Designing a minibinder against a RelE/ParE family toxin

The target is a type II toxin-antitoxin system RelE/ParE family toxin.

Target sequence: MIKNFADTETERLFATGKSRRLPPDILRRVVKRLTQLDAATMVEDLRIPPSNRLEPLGGNRSGQWSVRINDQWRLCFRFVGGDALDVEIVDYH

Starting binder sequence: MTPEEKEALRKELKRLGNALNNYLVAFEYAEEDGKEDSPETIHNKEGFKALKAVYERVLAIYLQ

Modelled complex:
Amino acid sequence: MIKNFADTETERLFATGKSRRLPPDILRRVVKRLTQLDAATMVEDLRIPPSNRLEPLGGNRSGQWSVRINDQWRLCFRFVGGDALDVEIVDYH
Amino acid sequence: MTPEEKEALRKELKRLGNALNNYLVAFEYAEEDGKEDSPETIHNKEGFKALKAVYERVLAIYLQ
Repeated sequence: MIKNFADTETERLFATGKSRRLPPDILRRVVKRLTQLDAATMVEDLRIPPSNRLEPLGGNRSGQWSVRINDQWRLCFRFVGGDALDVEIVDYH
Repeated sequence: MTPEEKEALRKELKRLGNALNNYLVAFEYAEEDGKEDSPETIHNKEGFKALKAVYERVLAIYLQ
């Protein structure tokens, strides 16, 4: 279950389906990814299907995970005790 | 079957169902991207079929 977000825009996107920062044409995809994250009970649930590209992150984001939204955007989060924390939409290039 | 074992199967059925739904979302994205016939989508369809077969076997045990 998602318990909190790294920023208020991601929180508003999950609550309303709207965002000022993200391209409008990906918003439905992002909401579906957030819904999948909210339904997960362990991080490995997100490895299926493999096209999600569940990956542990390193460096500045050590202790976080990411899943793919598209070629440009990823969903980043911590996963602790069945809950997702610090959920954030990140531009990846 | 003990109540504990039946509850464990119920939880596993929920996890399997969520995984099947994740496949359905991936198929929706592939359709939006014009990739319904891509190798990745074909592979995911095979994965979905295999996972669905597992789900059905676990369901059959649960209903006994």

All structures and outcomes here are computed rather than measured, so every effect on binding is a prediction.

What happens when the binder changes from A to G at position 19? This alanine, in the first helix, only grazes target I48. The modelled interaction gets stronger, and the mutation is kept. Glycine makes the same faint contact, so the site itself offers no explanation, though binder Y23 now reaches target P50, which may reflect a small shift of the helix.

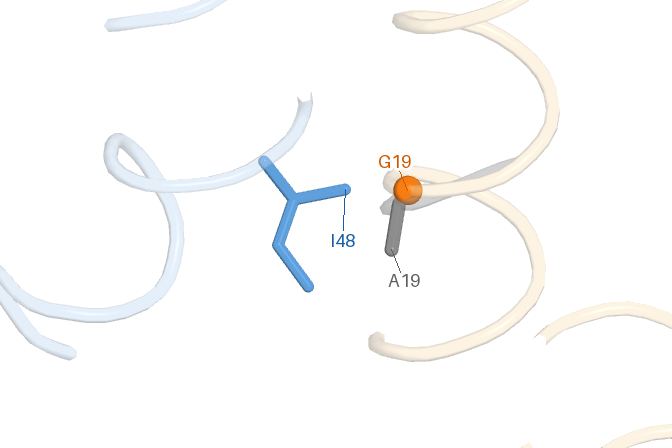
A to G at position 19 beside target I48, with the old side chain in gray, the new one in orange and target residues in blue. The close-ups each come from a single predicted structure, whose polar contacts are dashed; only those that persist from model to model count as bonds in the text.

What about G to L at position 19, where glycine hardly meets target I48? The mutation is predicted to be neutral, so glycine stays. Leucine rests against target D45 and I48, but binder R15 loses target M42 and binder N22 loses its hydrogen bond to the target backbone. The gains and losses may cancel.

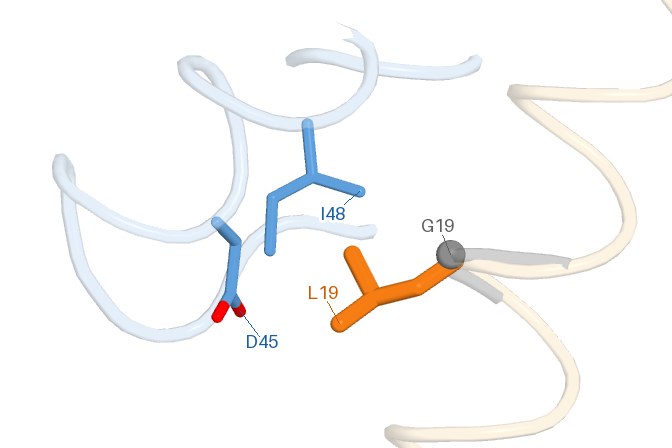
G to L at position 19, with target D45 and I48.

How does E to F at position 28 fare? In the best design so far, this glutamate forms a salt bridge with target R28. The new design ranks lower and is dropped. Phenylalanine finds no stable partner, and binder E32 also loses its bridge to target R28. This basic patch probably suits an acid better than an aromatic ring.

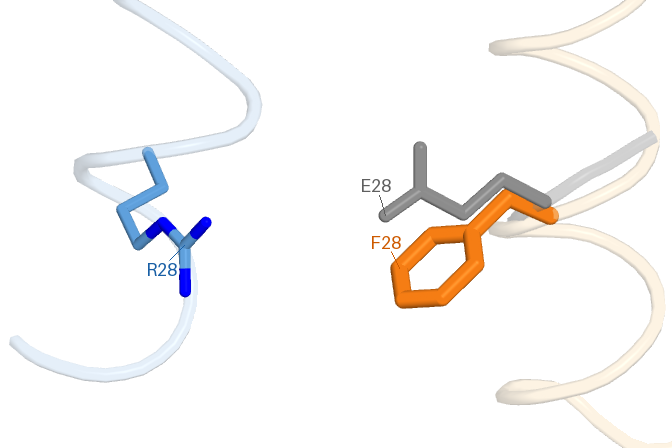
E to F at position 28, with target R28.

Does D to E at position 33 matter? The aspartate pairs with target R29, and glutamate carries the same charge one carbon farther out. The design scores far below the best so far, and aspartate stays. The salt bridge survives, while binder R15 trades contact with target M42 for a hydrogen bond to target T41. These contacts do not explain so large a drop.

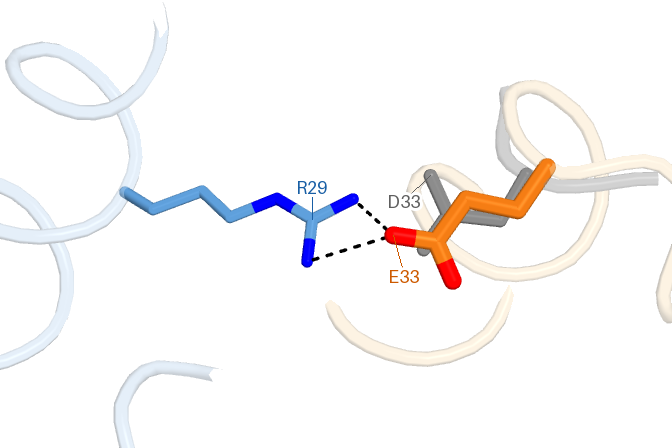
D to E at position 33, with target R29.

What does Y to Q at position 29 do? The tyrosine lies against target R28, R29 and K32. The mutation is predicted to be beneficial and is carried forward. Glutamine keeps contact with target R29 and adds a hydrogen bond to target R33, while binder E28 gains a salt bridge to target K32. A slimmer polar side chain seems to fit better among these positive charges.

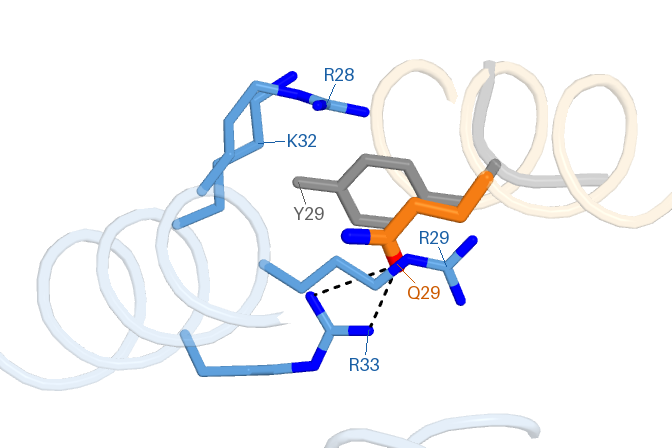
Y to Q at position 29, with target R28, R29, K32 and R33.

How about Y to K at position 23, where the ring covers target I48, P49 and P50? The modelled interaction gets much weaker, so tyrosine stays. The binder can no longer be placed reliably on the target. One possibility is that a positive charge is poorly suited to this nonpolar loop on an already basic surface.

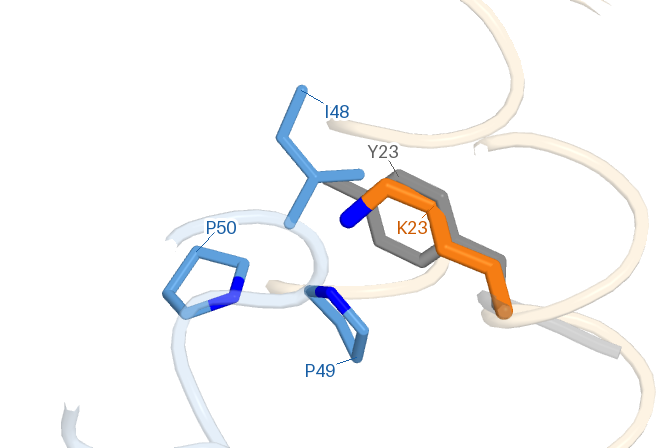
Y to K at position 23, overlaid on the earlier design's pose, with target I48, P49 and P50.

What follows from N to M at position 22? The asparagine touches target Q36 and hydrogen-bonds to the backbone of target I48. The design ranks far lower and is set aside. Methionine contacts target Q36, L46 and I48 but cannot replace the hydrogen bond, and binder R15, Y23 and E40 each lose a contact. The amide probably helps hold the helix in register.

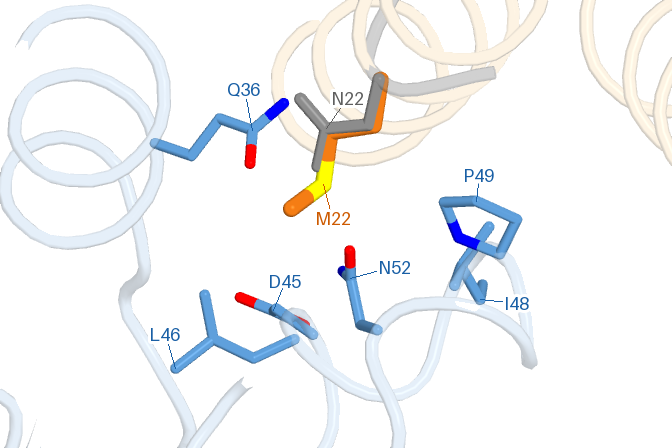
N to M at position 22, with nearby target residues including Q36, L46 and I48.

Where does Q to R at position 29 lead? The glutamine sits against target R29 and hydrogen-bonds to target R33. The mutation is predicted to be strongly deleterious, and glutamine stays. No dependable binding arrangement emerges, plausibly because the new arginine is repelled by the target's own arginines.

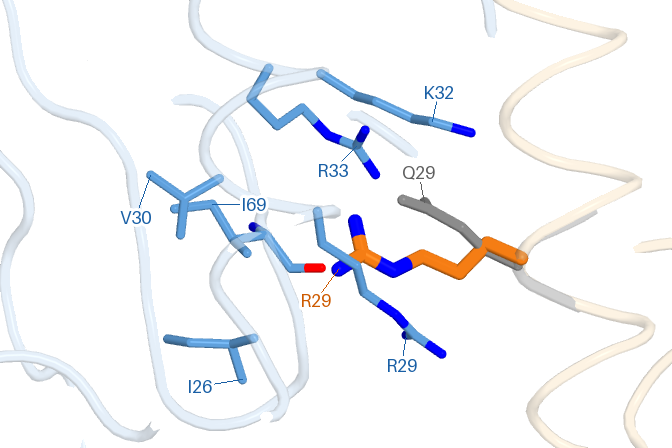
Q to R at position 29, overlaid on the earlier design's pose, with target residues including R29, K32 and R33.

What is the effect of Y to L at position 23? The tyrosine spans target I48, P49 and P50. This design scores below the best so far and is not kept. Leucine touches only target I48, and despite new contacts elsewhere, binder Q29 and E32 lose polar links to target R33 and R29. Being hydrophobic is apparently not enough here, and reaching target P49 may matter.

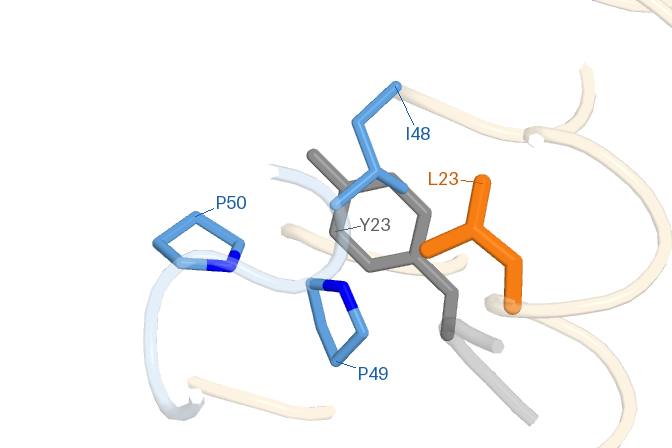
Y to L at position 23, with target I48, P49 and P50.

And Q to E at position 29? The glutamine contacts target R29 and shares a hydrogen bond with target R33. The design ranks higher and becomes the best so far. Glutamate still lies against target R29, adds a backbone hydrogen bond to it, and forms a salt bridge with target R33. Charge complementarity would explain the whole series, with glutamate ahead of the neutral residues and arginine last.

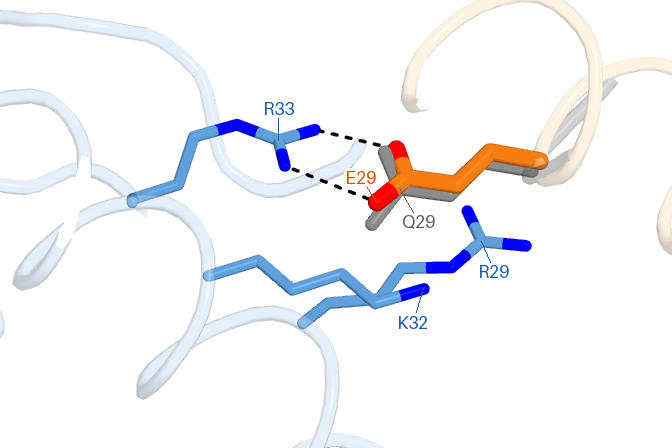
Q to E at position 29, with target R29, K32 and R33.

What comes of Y to E at position 23, again replacing the ring over target I48, P49 and P50? The mutation is predicted to be harmless, but without a gain tyrosine stays. Glutamate contacts target I48 and P49, while binder N44 and L51 pick up target P50 and I48. The loop thus stays covered, which may be why glutamate is tolerated, although leucine and lysine were tested in an earlier design.

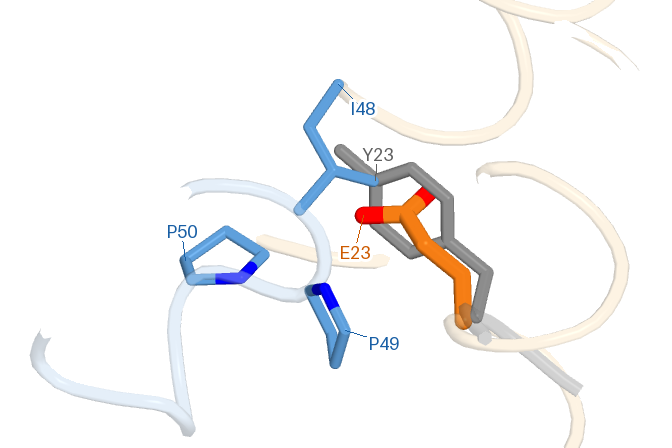
Y to E at position 23, with target I48, P49 and P50.

How does the binder respond to N to H at position 44? This asparagine, in the second helix, hydrogen-bonds to target S51. The modelled interaction gets stronger, and histidine is carried forward. It nestles against target P49, P50 and S51 and hydrogen-bonds to that serine's backbone. The ring likely helps by covering more of the prolines while still offering a polar partner.

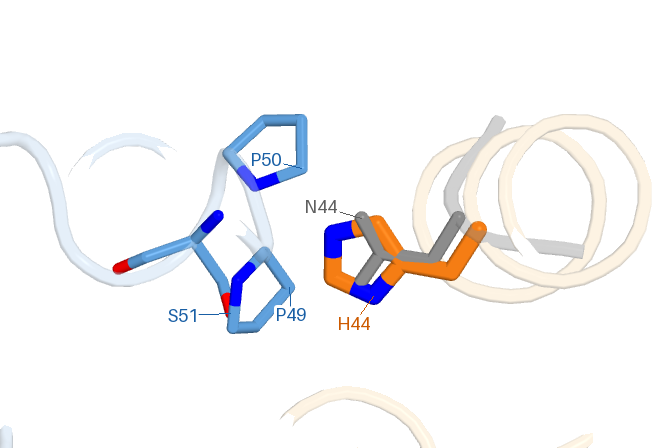
N to H at position 44, with target P49, P50 and S51.

Does H to Q at position 43 make a difference? This histidine only brushes target P50. The design ranks about level with the best so far, which stays as it is. Glutamine is just as loosely associated with that proline, suggesting that the position now contributes little.

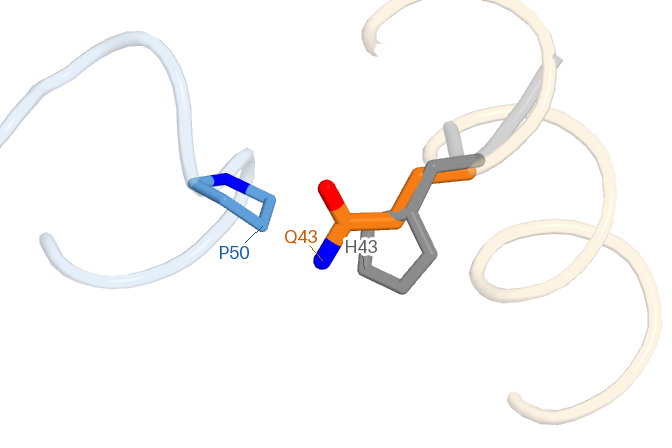
H to Q at position 43, with target P50.

What does N to M at position 22 do now that binder E29 and H44 are in place? The asparagine still meets target Q36 and bonds to the backbone of target I48. The mutation is predicted to be harmful and is discarded. Methionine keeps only the contact with target Q36. Both methionine designs lack the hydrogen bond, making its loss the likely cause.

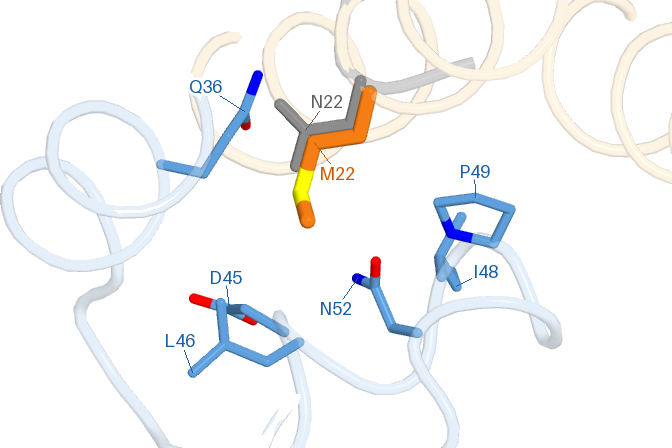
N to M at position 22, with surrounding target residues including Q36, I48 and P49.

What about R to M at position 15? The arginine leans on target M42 and forms a salt bridge with target D45. The design scores far below the best so far, so arginine stays. Methionine merely skims target T41 and D45, and binder Y23 loses target P50. A long side chain without the charge seems unable to anchor this end of the interface.

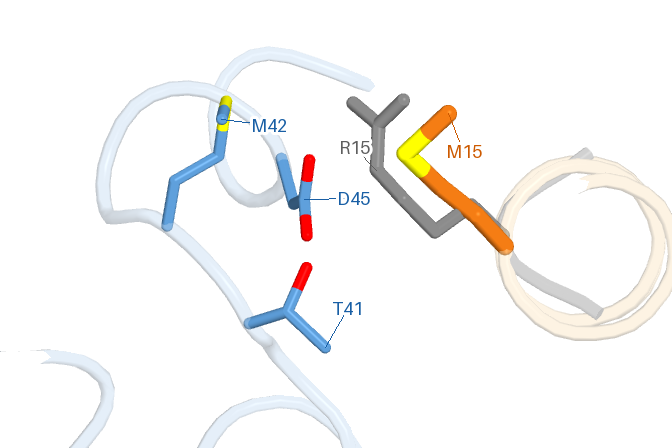
R to M at position 15, with target T41, M42 and D45.

Does anything change with V to T at position 25, where valine rests against target K32? The mutation is predicted to be neutral, and valine is retained. Threonine makes the same contact, so their shared small, branched shape may count for more than polarity.

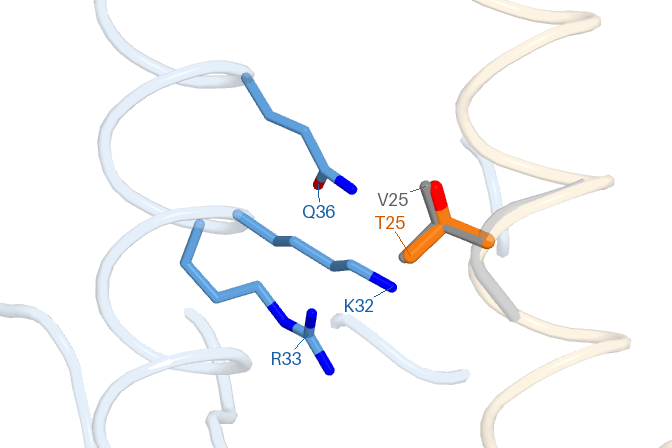
V to T at position 25, with target K32, R33 and Q36.

How does A to Q at position 26 turn out? The alanine is tucked against target P49. The modelled interaction gets weaker, and alanine stays. Glutamine keeps that contact and adds hydrogen bonds to target S51, but binder N22 loses its bond to the target backbone, binder E40 loses target S51, and binder H44 loses target P49. The larger side chain probably crowds its neighbours.

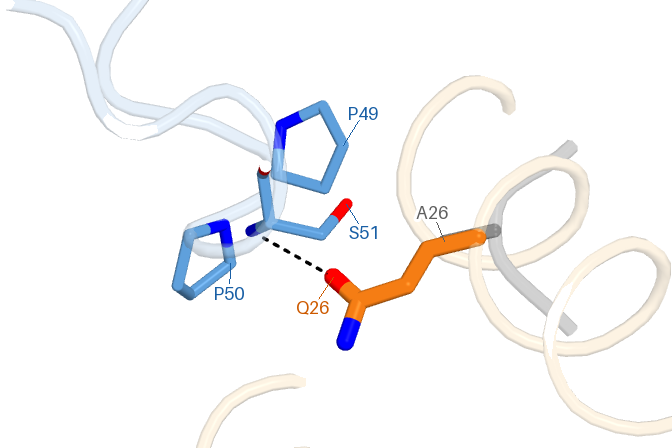
A to Q at position 26, with target P49, P50 and S51.

What happens with R to Y at position 15, where arginine engages target M42 and D45? The design ranks much lower and is dropped. Tyrosine lies against target D45, but the salt bridge and the contact with target M42 are gone. As with methionine, the missing positive charge is a likely reason.

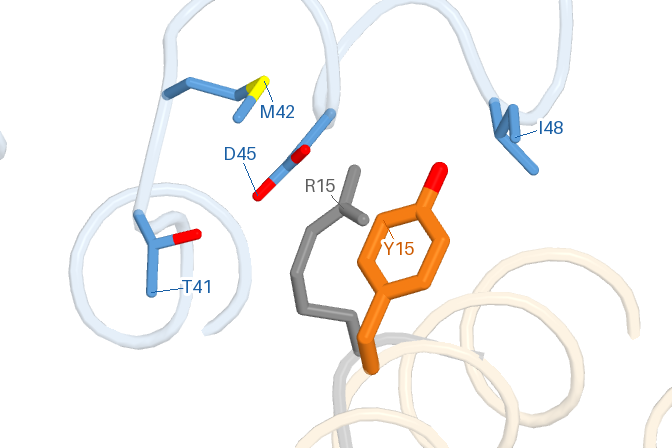
R to Y at position 15, with target T41, M42, D45 and I48.

What does N to I at position 18 bring? The asparagine makes only glancing contact with target A39. The mutation is predicted to be deleterious, so asparagine stays. Isoleucine engages that alanine no better, and binder E40 slips away from target S51. The local contacts give no clear explanation.

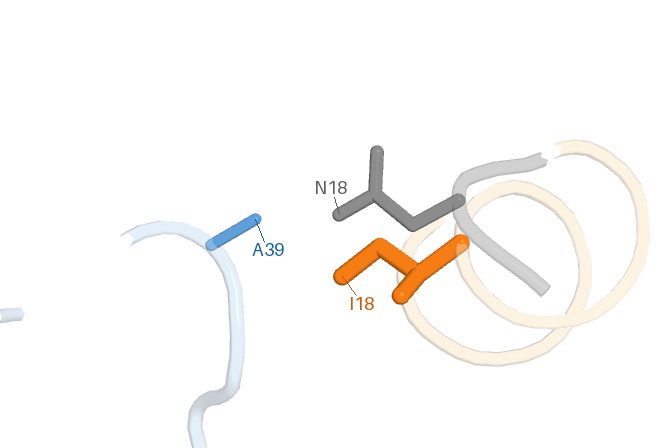
N to I at position 18, with target A39.

The best design overall carries A to G at position 19, Y to E at position 29 (by way of glutamine) and N to H at position 44. It ranks far higher than the starting design, and its interface is predicted with confidence.

Final binder sequence: MTPEEKEALRKELKRLGNGLNNYLVAFEEAEEDGKEDSPETIHHKEGFKALKAVYERVLAIYLQ

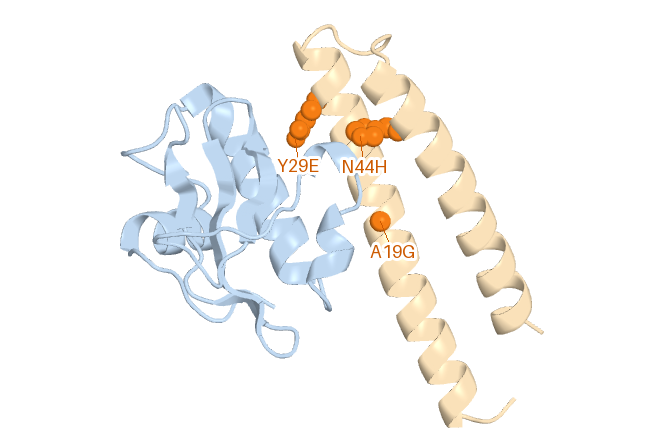
The final complex, with the target in pale blue, the binder in pale orange and the side chains that differ from the start as orange spheres.

Against this target, the predictions favor acidic side chains facing the helix that carries target R29, K32 and R33. Glutamate is the best residue tried at binder position 29, supported by binder E28, E32 and D33, with aspartate preferred over glutamate at position 33. A small branched residue, valine or threonine, suits position 25. At the other end, they favor arginine at binder position 15 to engage target M42 and D45.

Along the target's stretch from I48 to S51, they favor binder N22 and H44 for hydrogen bonds to the backbone, tyrosine or glutamate at position 23 to cover the loop, and a small alanine at position 26. Glycine is preferred to alanine at position 19, though leucine does about as well. The changes to avoid are a positive charge at binder position 23 or 29, leucine at 23, extra bulk at 26, and hydrophobic or aromatic replacements for binder R15, N18, N22 and E28.